# Side-chain replacements in an antibody Fv against an Acidithiobacillus ferredoxin

The starting design was an antibody Fv modelled against a target annotated as a 4Fe-4S ferredoxin, iron-sulfur binding protein from Acidithiobacillus. Nothing here was measured: all structures and outcomes were computed.

Target: MGANDDMDPLLKPQTPMHEQERTPEFTEATAPKGLQHNHRVKAGVWGRLTVLEGALRYCLEDGSGRHWVLRADDSVWIPPDVPHRVEFMGPTRFYLSFWH

Starting design: VH: EVQLVESGGGLVQPGRSLRLSCTASGFTFSSYIMSWVRQAPGKGLEWVAEINTKSNNYHTEYAESVKGRFTISRDDSKSIVYLQMNSLRTEDTALYYCTRESVVDSPERGFPYFIMDVWGKGTTVTVSS VL: DIQMTQSPSSVSASVGDRVTITCRASQSIKSFLNWYQQKPGKAPKLLIYAASKLQSGVPSRFSGSGSGTDFTLTISSLQPEDFASYFCQQDYIKTDTFGGGTKVEME

Computed backbone of the complex, before any changes:
């Protein structure tokens, strides 16, 4: 179950979703620079961030100040077109997947 | 007019410290990532450090060659970015440029582009016995 | 860190020549590659971003191509003001690594 599944209905898909694509595994050293800076998933697509090892903080950049700490086997839904970023809390392995 | 002006360079002995400043004008400084890039005499460009905006928690990154010795910081109220350089070595001898990084939105898998679209003239640091 | 390798390190050319400069990344950076021009004694100037997009005010004789690991900068007809050094730079992951540069000089 994703870290934000039970909190806000706008932060999770309301219909069945299918995984269309998955990134390679990243570390804090190999992650795209944009993930640590105000990032958006394009309209019509949901992202899902899954942590494999270590920890990171997923932050909404919508003015709310909401954030979640994700650890190994945690995941979070990334709503379409909602600004967010990631802060690494030490050595971390993770990947992203994209869903329709 | 958008402008970046570096200062604080000079001649120093190895092991000493120096603090560079870069004063920005003509744009909303607090909205931009700021960076330092250096160029040793007759050599190429080497990225040194960057500091993000308040909205990204002032996150910093450093080149491996300076990590632990240099500290980038910013004062948004004065529109100044600093580079504190400690434990200087002869290989730190270079012209140090201050740069502004702009974020260009791109929907390509949600990752923006980062460009260094404004550069200062640089300030020279010489580390020599 | 990503290693950025430019070639050639220098090229001698005449006004009117077509000049091609290459840049290779040690791992895929997709299209996250910028090109800068540096004239002697001056600060670098952005020419191209996102591998192929011209920055405002840059003449159309400059073009960029490539994705993944292999990129090129082309000057279709070299002008006197184009004698300069050119640098690629990746912005895909942190550390903003530059290539070693290519000096374009008068033959």
């Amino acid at each position: 179950m994703g870290a934000n599944d039970d909190m806000d209905p706008l932060l999770k898909p309301q219909t069945p979703m299918h995984e269309q694509e998955r990134t390679p595994e990243f570390t804090e050293a190999t992650a795209p620079k944009g993930l640590q800076h105000n990032h958006r998933v394009k309209a019509g697509v949901w992202g899902r961030l899954t942590v494999l090892e270590g920890a990171l903080r997923y932050c909404l950049e919508d003015g709310s100040g909401r954030h979640w700490v994700l650890r190994a086997d945690d995941s979070v839904w990334i709503p379409p077109d909602v600004p967010h970023r990631v802060e690494f809390m030490g050595p971390t392995r993770f990947y992203l997947s994209f869903w329709h | 007019e958008v402008q970046l002006v570096e200062s604080g360079g000079g001649l120093v002995q190895p092991g000493r410290s120096l603090r560079l400043s870069c004063t920005a004008s003509g744009f909303t400084f607090s909205s931009y990532i700021m960076s330092w890039v250096r160029q040793a005499p007759g050599k190429g460009l080497e990225w040194v450090a960057e500091i993000n905006t308040k909205s990204n928690n002032y996150h910093t990154e450093y080149a491996e060659s300076v990590k632990g010795r240099f500290t980038i910081s910013r004062d948004d109220s004065k529109s100044i970015v600093y580079l504190q350089m400690n434990s200087l070595r002869t290989e730190d001898t270079a012209l140090y440029y201050c740069t502004r990084e702009s974020v260009v939105d791109s929907p390509e898998r949600g990752f923006p582009y980062f460009i260094m679209d404004v550069w200062g003239k640089g300030t020279t640091v010489t580390v020599s016995s | 860190d990503i290693q950025m390798t430019q070639s050639p390190s220098s090229v001698s050319a005449s006004v009117g020549d077509r000049v091609t400069i290459t840049c290779r990344a040690s791992q895929s950076i997709k299209s996250f590659l910028n090109w800068y021009q540096q004239k002697p004694g001056k600060a670098p100037k952005l020419l191209i971003y996102a591998a192929s997009k011209l920055q405002s005010g840059v003449p159309s004789r400059f073009s960029g191509s490539g994705s993944g690991t292999d990129f090129t900068l082309t000057i279709s007809s070299l002008q006197p003001e184009d004698f300069a050094s050119y640098f690629c730079q990746q912005d895909y992951i942190k550390t903003d690594t530059f290539g070693g540069g290519t000096k374009v000089e008068m033959e």

Numbering is sequential along each chain; HC and LC mark the binder's heavy and light chains.

The Fv sat over a short target helix, Lys33 to His37, and its flanking loops. HC Glu50, HC Glu101 and LC Asp96 formed salt bridges with target Lys33. From CDR-H3, HC Phe111, Pro112 and Phe114 lay against the helix, while HC Asn52 and Asn56 in CDR-H2 hydrogen-bonded to target His37. In CDR-L3, LC Tyr92 and Ile93 rested on target Pro32 and Thr30, respectively.

## HC F111L

There was reason to expect that HC F111L made binding stronger than in the starting design. HC Phe111 had contacted target Pro32, Leu35, His39 and Leu96. Leucine kept the first three, lost Leu96 and added Gly34, suggesting that a smaller hydrophobic side chain settled closer to the helix. This mutant became the current lead.

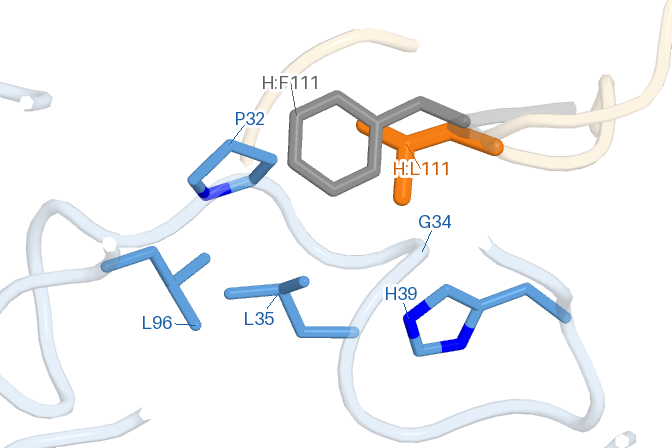
HC F111L, with the old side chain gray, the new one orange, and target Pro32, Gly34, Leu35, His39 and Leu96 blue. Dashes in these pictures mark polar contacts in a single prediction; the discussion ignores those that don't recur across predictions.

## HC F114S

With HC F114S in place, the binder was predicted to bind far worse than the current lead. The ring had covered target Lys33, Gly34 and His37, and the serine mutant could not be placed reliably. Glycine leaves a helix backbone exposed for a flat ring to rest on, and serine was probably too small and polar to substitute.

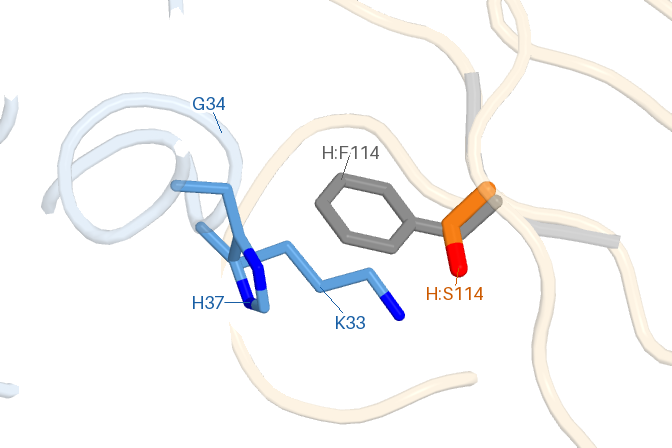
HC F114S overlaid on the earlier pose, with target Lys33, Gly34 and His37.

## HC R109T

Note on HC R109T: predicted affinity fell sharply. In the current lead, this CDR-H3 arginine only grazed target Arg40, Lys42 and Asp81, and the mutant's binding position was uncertain. Such faint contacts did not explain the loss, though β-branched threonine may have disturbed the loop's shape.

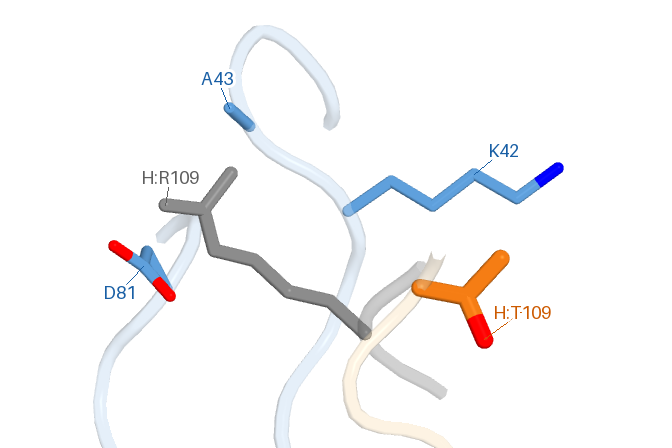
HC R109T superposed on the earlier pose, with target Lys42, Ala43 and Asp81.

## HC E108Y

HC E108Y was expected to make binding much weaker. HC Glu108, also in CDR-H3, had merely brushed target Lys42, and the mutant gave no dependable complex. The contacts left the cause open; lost charge attraction or a bulky ring reshaping the loop were possibilities.

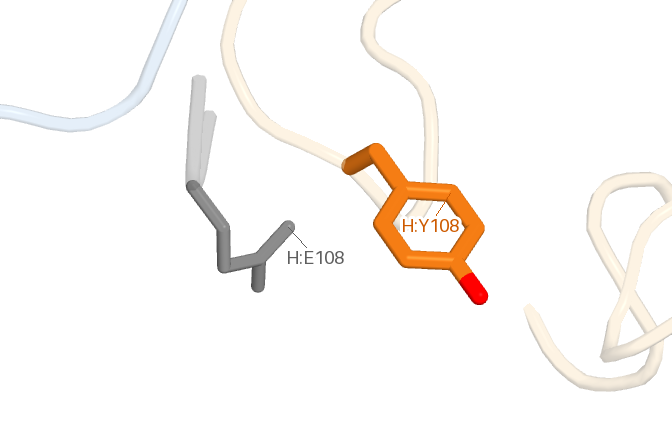
HC E108Y on the earlier pose, with no target residue near enough to draw.

## HC N56R

With HC N56R, the binder was modelled as binding better. The CDR-H2 asparagine had only light contact with target Gln36, His37 and Arg85 in the current lead. Arginine lay against target Arg85 despite their shared charge, and elsewhere HC Arg109 gained packing with target Arg40. Arginines can stack through their flat guanidinium groups, so added contact may have outweighed repulsion. The replacement was carried forward.

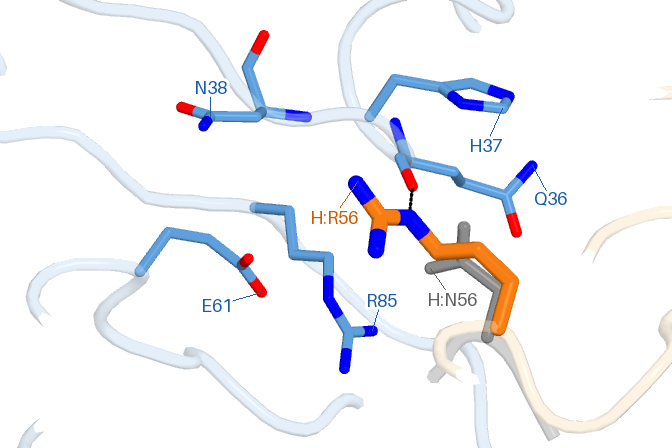
HC N56R with target Gln36, His37, Asn38, Glu61 and Arg85.

## HC F114N

HC F114N greatly weakened computed affinity. No trustworthy arrangement emerged once the ring over target Lys33, Gly34 and His37 was gone. Asparagine was the second polar residue to fare badly here, which pointed to a need for a broad nonpolar face.

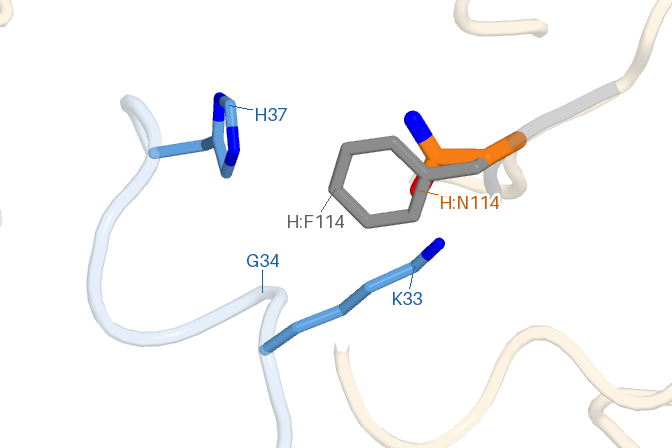
HC F114N overlaid on the earlier pose, with target Lys33, Gly34 and His37.

## HC L111I

There was reason to expect much weaker binding from HC L111I. Leucine had fitted against target Pro32, Gly34, Leu35 and His39, whereas the isoleucine mutant had no reliable placement. The two residues are isomers, so shape was the likely cause: branching beside the backbone may have spoiled the fit or bent CDR-H3.

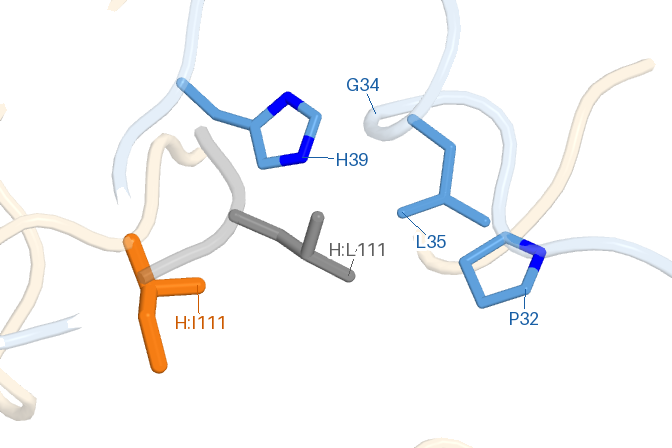
HC L111I on the earlier pose, with target Pro32, Gly34, Leu35 and His39.

## LC D91S + LC I93T

With LC D91S + LC I93T in place, predicted binding was far worse. In CDR-L3, LC Asp91 had skimmed target Lys33, and LC Ile93 had lain loosely along target Ala29 to Lys33. The mutant complex was uncertain. Losing a negative charge near the lysine or losing nonpolar surface could have mattered, but the pair did not separate them.

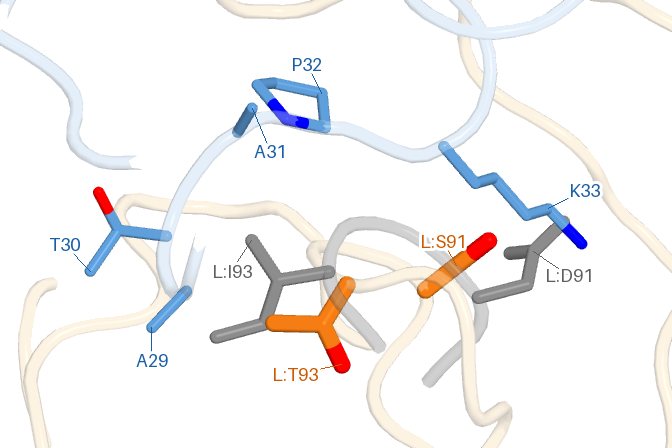
LC D91S + LC I93T beside target Ala29 to Lys33.

## LC D96M

Note on LC D96M: predicted affinity improved. This CDR-L3 position traded a salt bridge with target Lys33 for packing against it. HC Glu50 regained its own bridge to that lysine, while HC Asn57 lost a hydrogen bond to target Glu87. With other acids nearby, covering the lysine's hydrocarbon stem was plausibly worth more than another carboxylate. The mutant became the current lead.

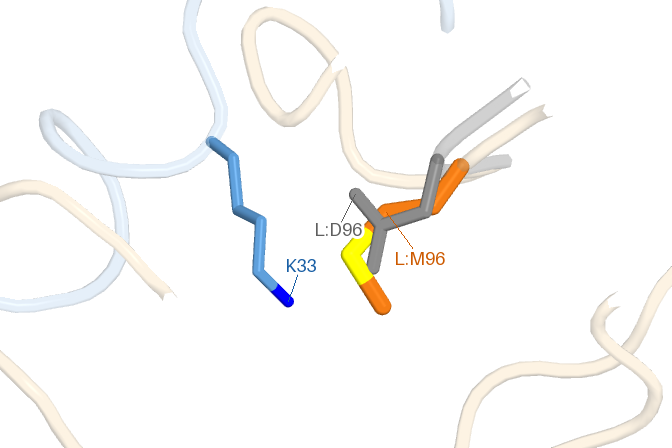
LC D96M beside target Lys33.

## HC R109Q + LC K94A

HC R109Q + LC K94A was expected to strengthen binding. HC Arg109 had by now been resting on target Arg40 and forming a salt bridge with target Asp81; glutamine made no lasting contact. LC Lys94 had brushed target Glu28, Ala29, Lys33 and Gln36, and alanine still grazed the last two. The hydrogen bond from HC Asn57 to target Glu87 returned.

Removing positive charges near target Arg40 and Lys33 may have helped, but neither replacement could be credited alone. Both were carried forward. Arginine thus appeared dispensable at HC 109, suggesting that threonine itself had been the earlier problem.

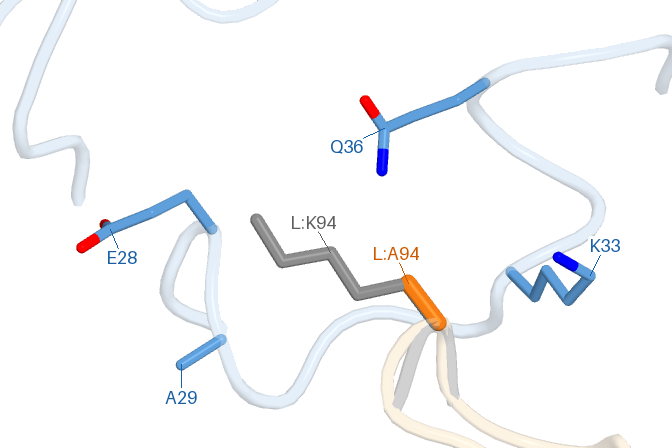
LC K94A with target Glu28, Ala29, Lys33 and Gln36.

## HC S102L + LC D91S

Carrying HC S102L + LC D91S, the binder was predicted to bind worse than the current lead. Neither serine nor leucine at HC 102 in CDR-H3 held a target contact, and LC 91 stayed at the fringe of target Lys33. The contacts offered no explanation. LC D91S had now appeared in two unfavorable pairs, though never alone.

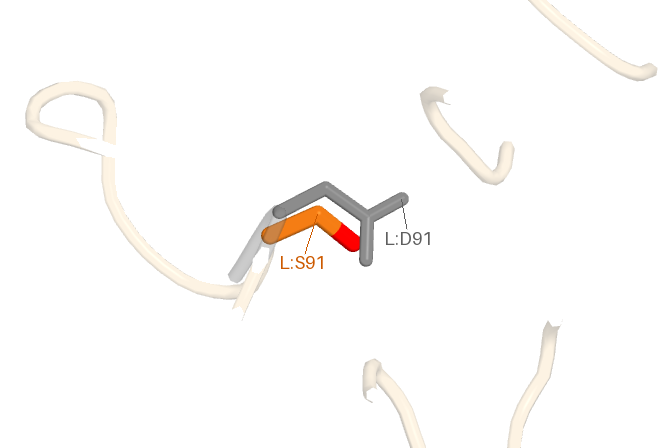
LC D91S, with no target residue near enough to draw.

## HC L111R

HC L111R cut modelled affinity severely. Leucine's contacts with target Pro32, Gly34, Leu35 and His39 gave way to an uncertain complex. A long, charged side chain was presumably ill suited to this snug, largely nonpolar patch, and leucine stayed.

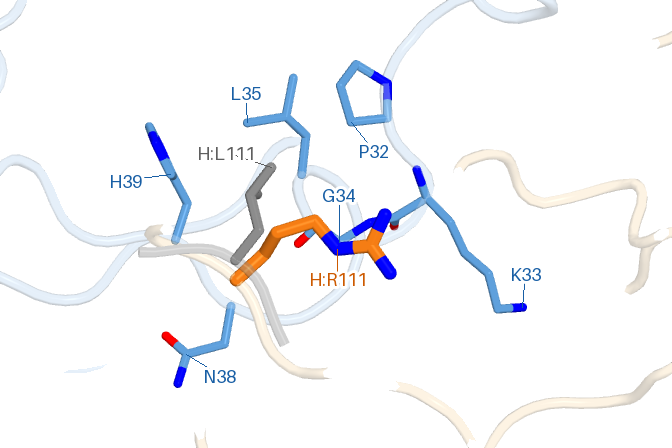
HC L111R superposed on the earlier pose, with target Pro32 to Leu35, Asn38 and His39.

## LC I93N

There was reason to expect that LC I93N made binding weaker. In the current lead, isoleucine sat against target Thr30; asparagine only skimmed target Ala29, Thr30, Ala31 and Lys33. Lost hydrophobic packing was a likely cause, consistent with the earlier pair containing threonine here.

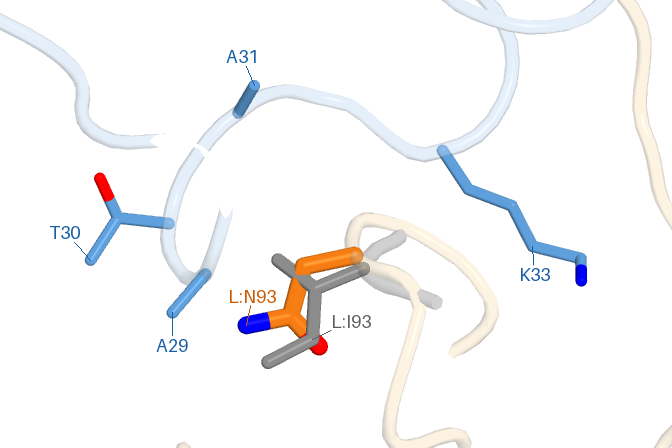
LC I93N with target Ala29, Thr30, Ala31 and Lys33.

## HC S31D

With HC S31D in place, predicted binding was about the same. Neither residue at this CDR-H1 position made persistent contact with the target, so the added charge probably faced solvent. The current lead was kept.

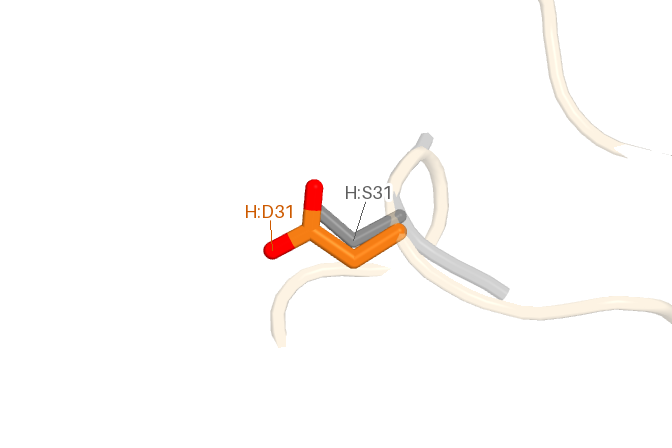
HC S31D, with no target residue close enough to show.

## HC R56S

Note on HC R56S: predicted affinity dropped steeply. In the current lead, HC Arg56 hydrogen-bonded to the backbone of target His37, lay against target His37 and Arg85, and formed a salt bridge with target Glu61. Serine kept only the Arg85 packing. Elsewhere, HC Ile33 gained contact with target His37 and HC Ser55 a backbone hydrogen bond to target Arg85, while LC Ile93 lost its packing with target Thr30. Serine, like asparagine, seemed to lack the reach and charge to span this site.

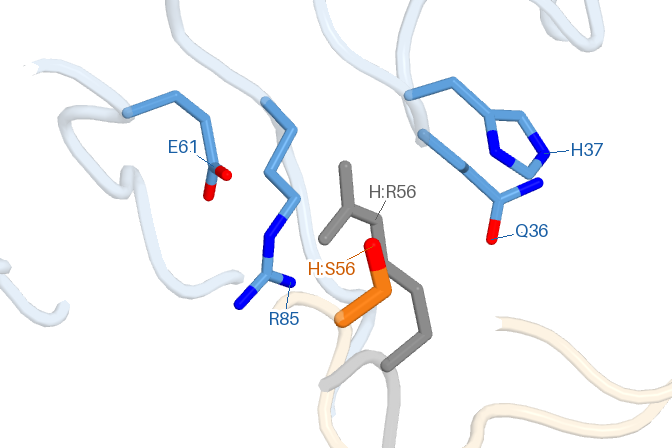
HC R56S with target Gln36, His37, Glu61 and Arg85.

## The final design

The best design combined HC N56R + HC R109Q + HC F111L + LC K94A + LC D96M. It was predicted to bind far better than the starting design, and its interface was modelled with confidence.

Final design: VH: EVQLVESGGGLVQPGRSLRLSCTASGFTFSSYIMSWVRQAPGKGLEWVAEINTKSRNYHTEYAESVKGRFTISRDDSKSIVYLQMNSLRTEDTALYYCTRESVVDSPEQGLPYFIMDVWGKGTTVTVSS VL: DIQMTQSPSSVSASVGDRVTITCRASQSIKSFLNWYQQKPGKAPKLLIYAASKLQSGVPSRFSGSGSGTDFTLTISSLQPEDFASYFCQQDYIATMTFGGGTKVEME

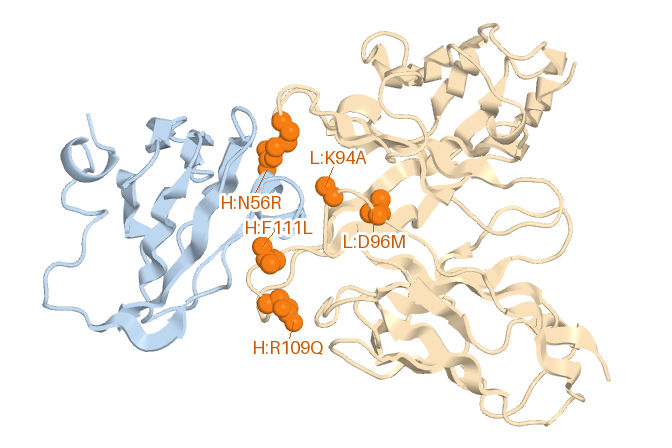
The final complex, with the target pale blue, the binder pale orange and side chains differing from the start as orange spheres.

## What the target wanted from a binder

The predictions favored closely fitted nonpolar cover around target Gly34: leucine at HC 111 and an aromatic ring at HC 114, with HC Pro112 between them. They also favored a long, positive side chain at HC 56, able to reach target His37, Glu61 and Arg85.

Target Lys33 was best served by salt bridges from HC Glu50 and Glu101, nonpolar packing from LC Met96 and a backbone hydrogen bond from LC Tyr92, although only LC 96 among these was varied. Nearby, hydrophobic LC Ile93 suited target Thr30. Neutral HC Gln109 and LC Ala94 were favored as a pair.

The predictions argued against small polar residues at HC 114, HC 56 and LC 93, and against isoleucine or arginine at HC 111. They also disfavored tyrosine at HC 108 and threonine at HC 109, so faint target contact did not make a CDR-H3 position safe to change.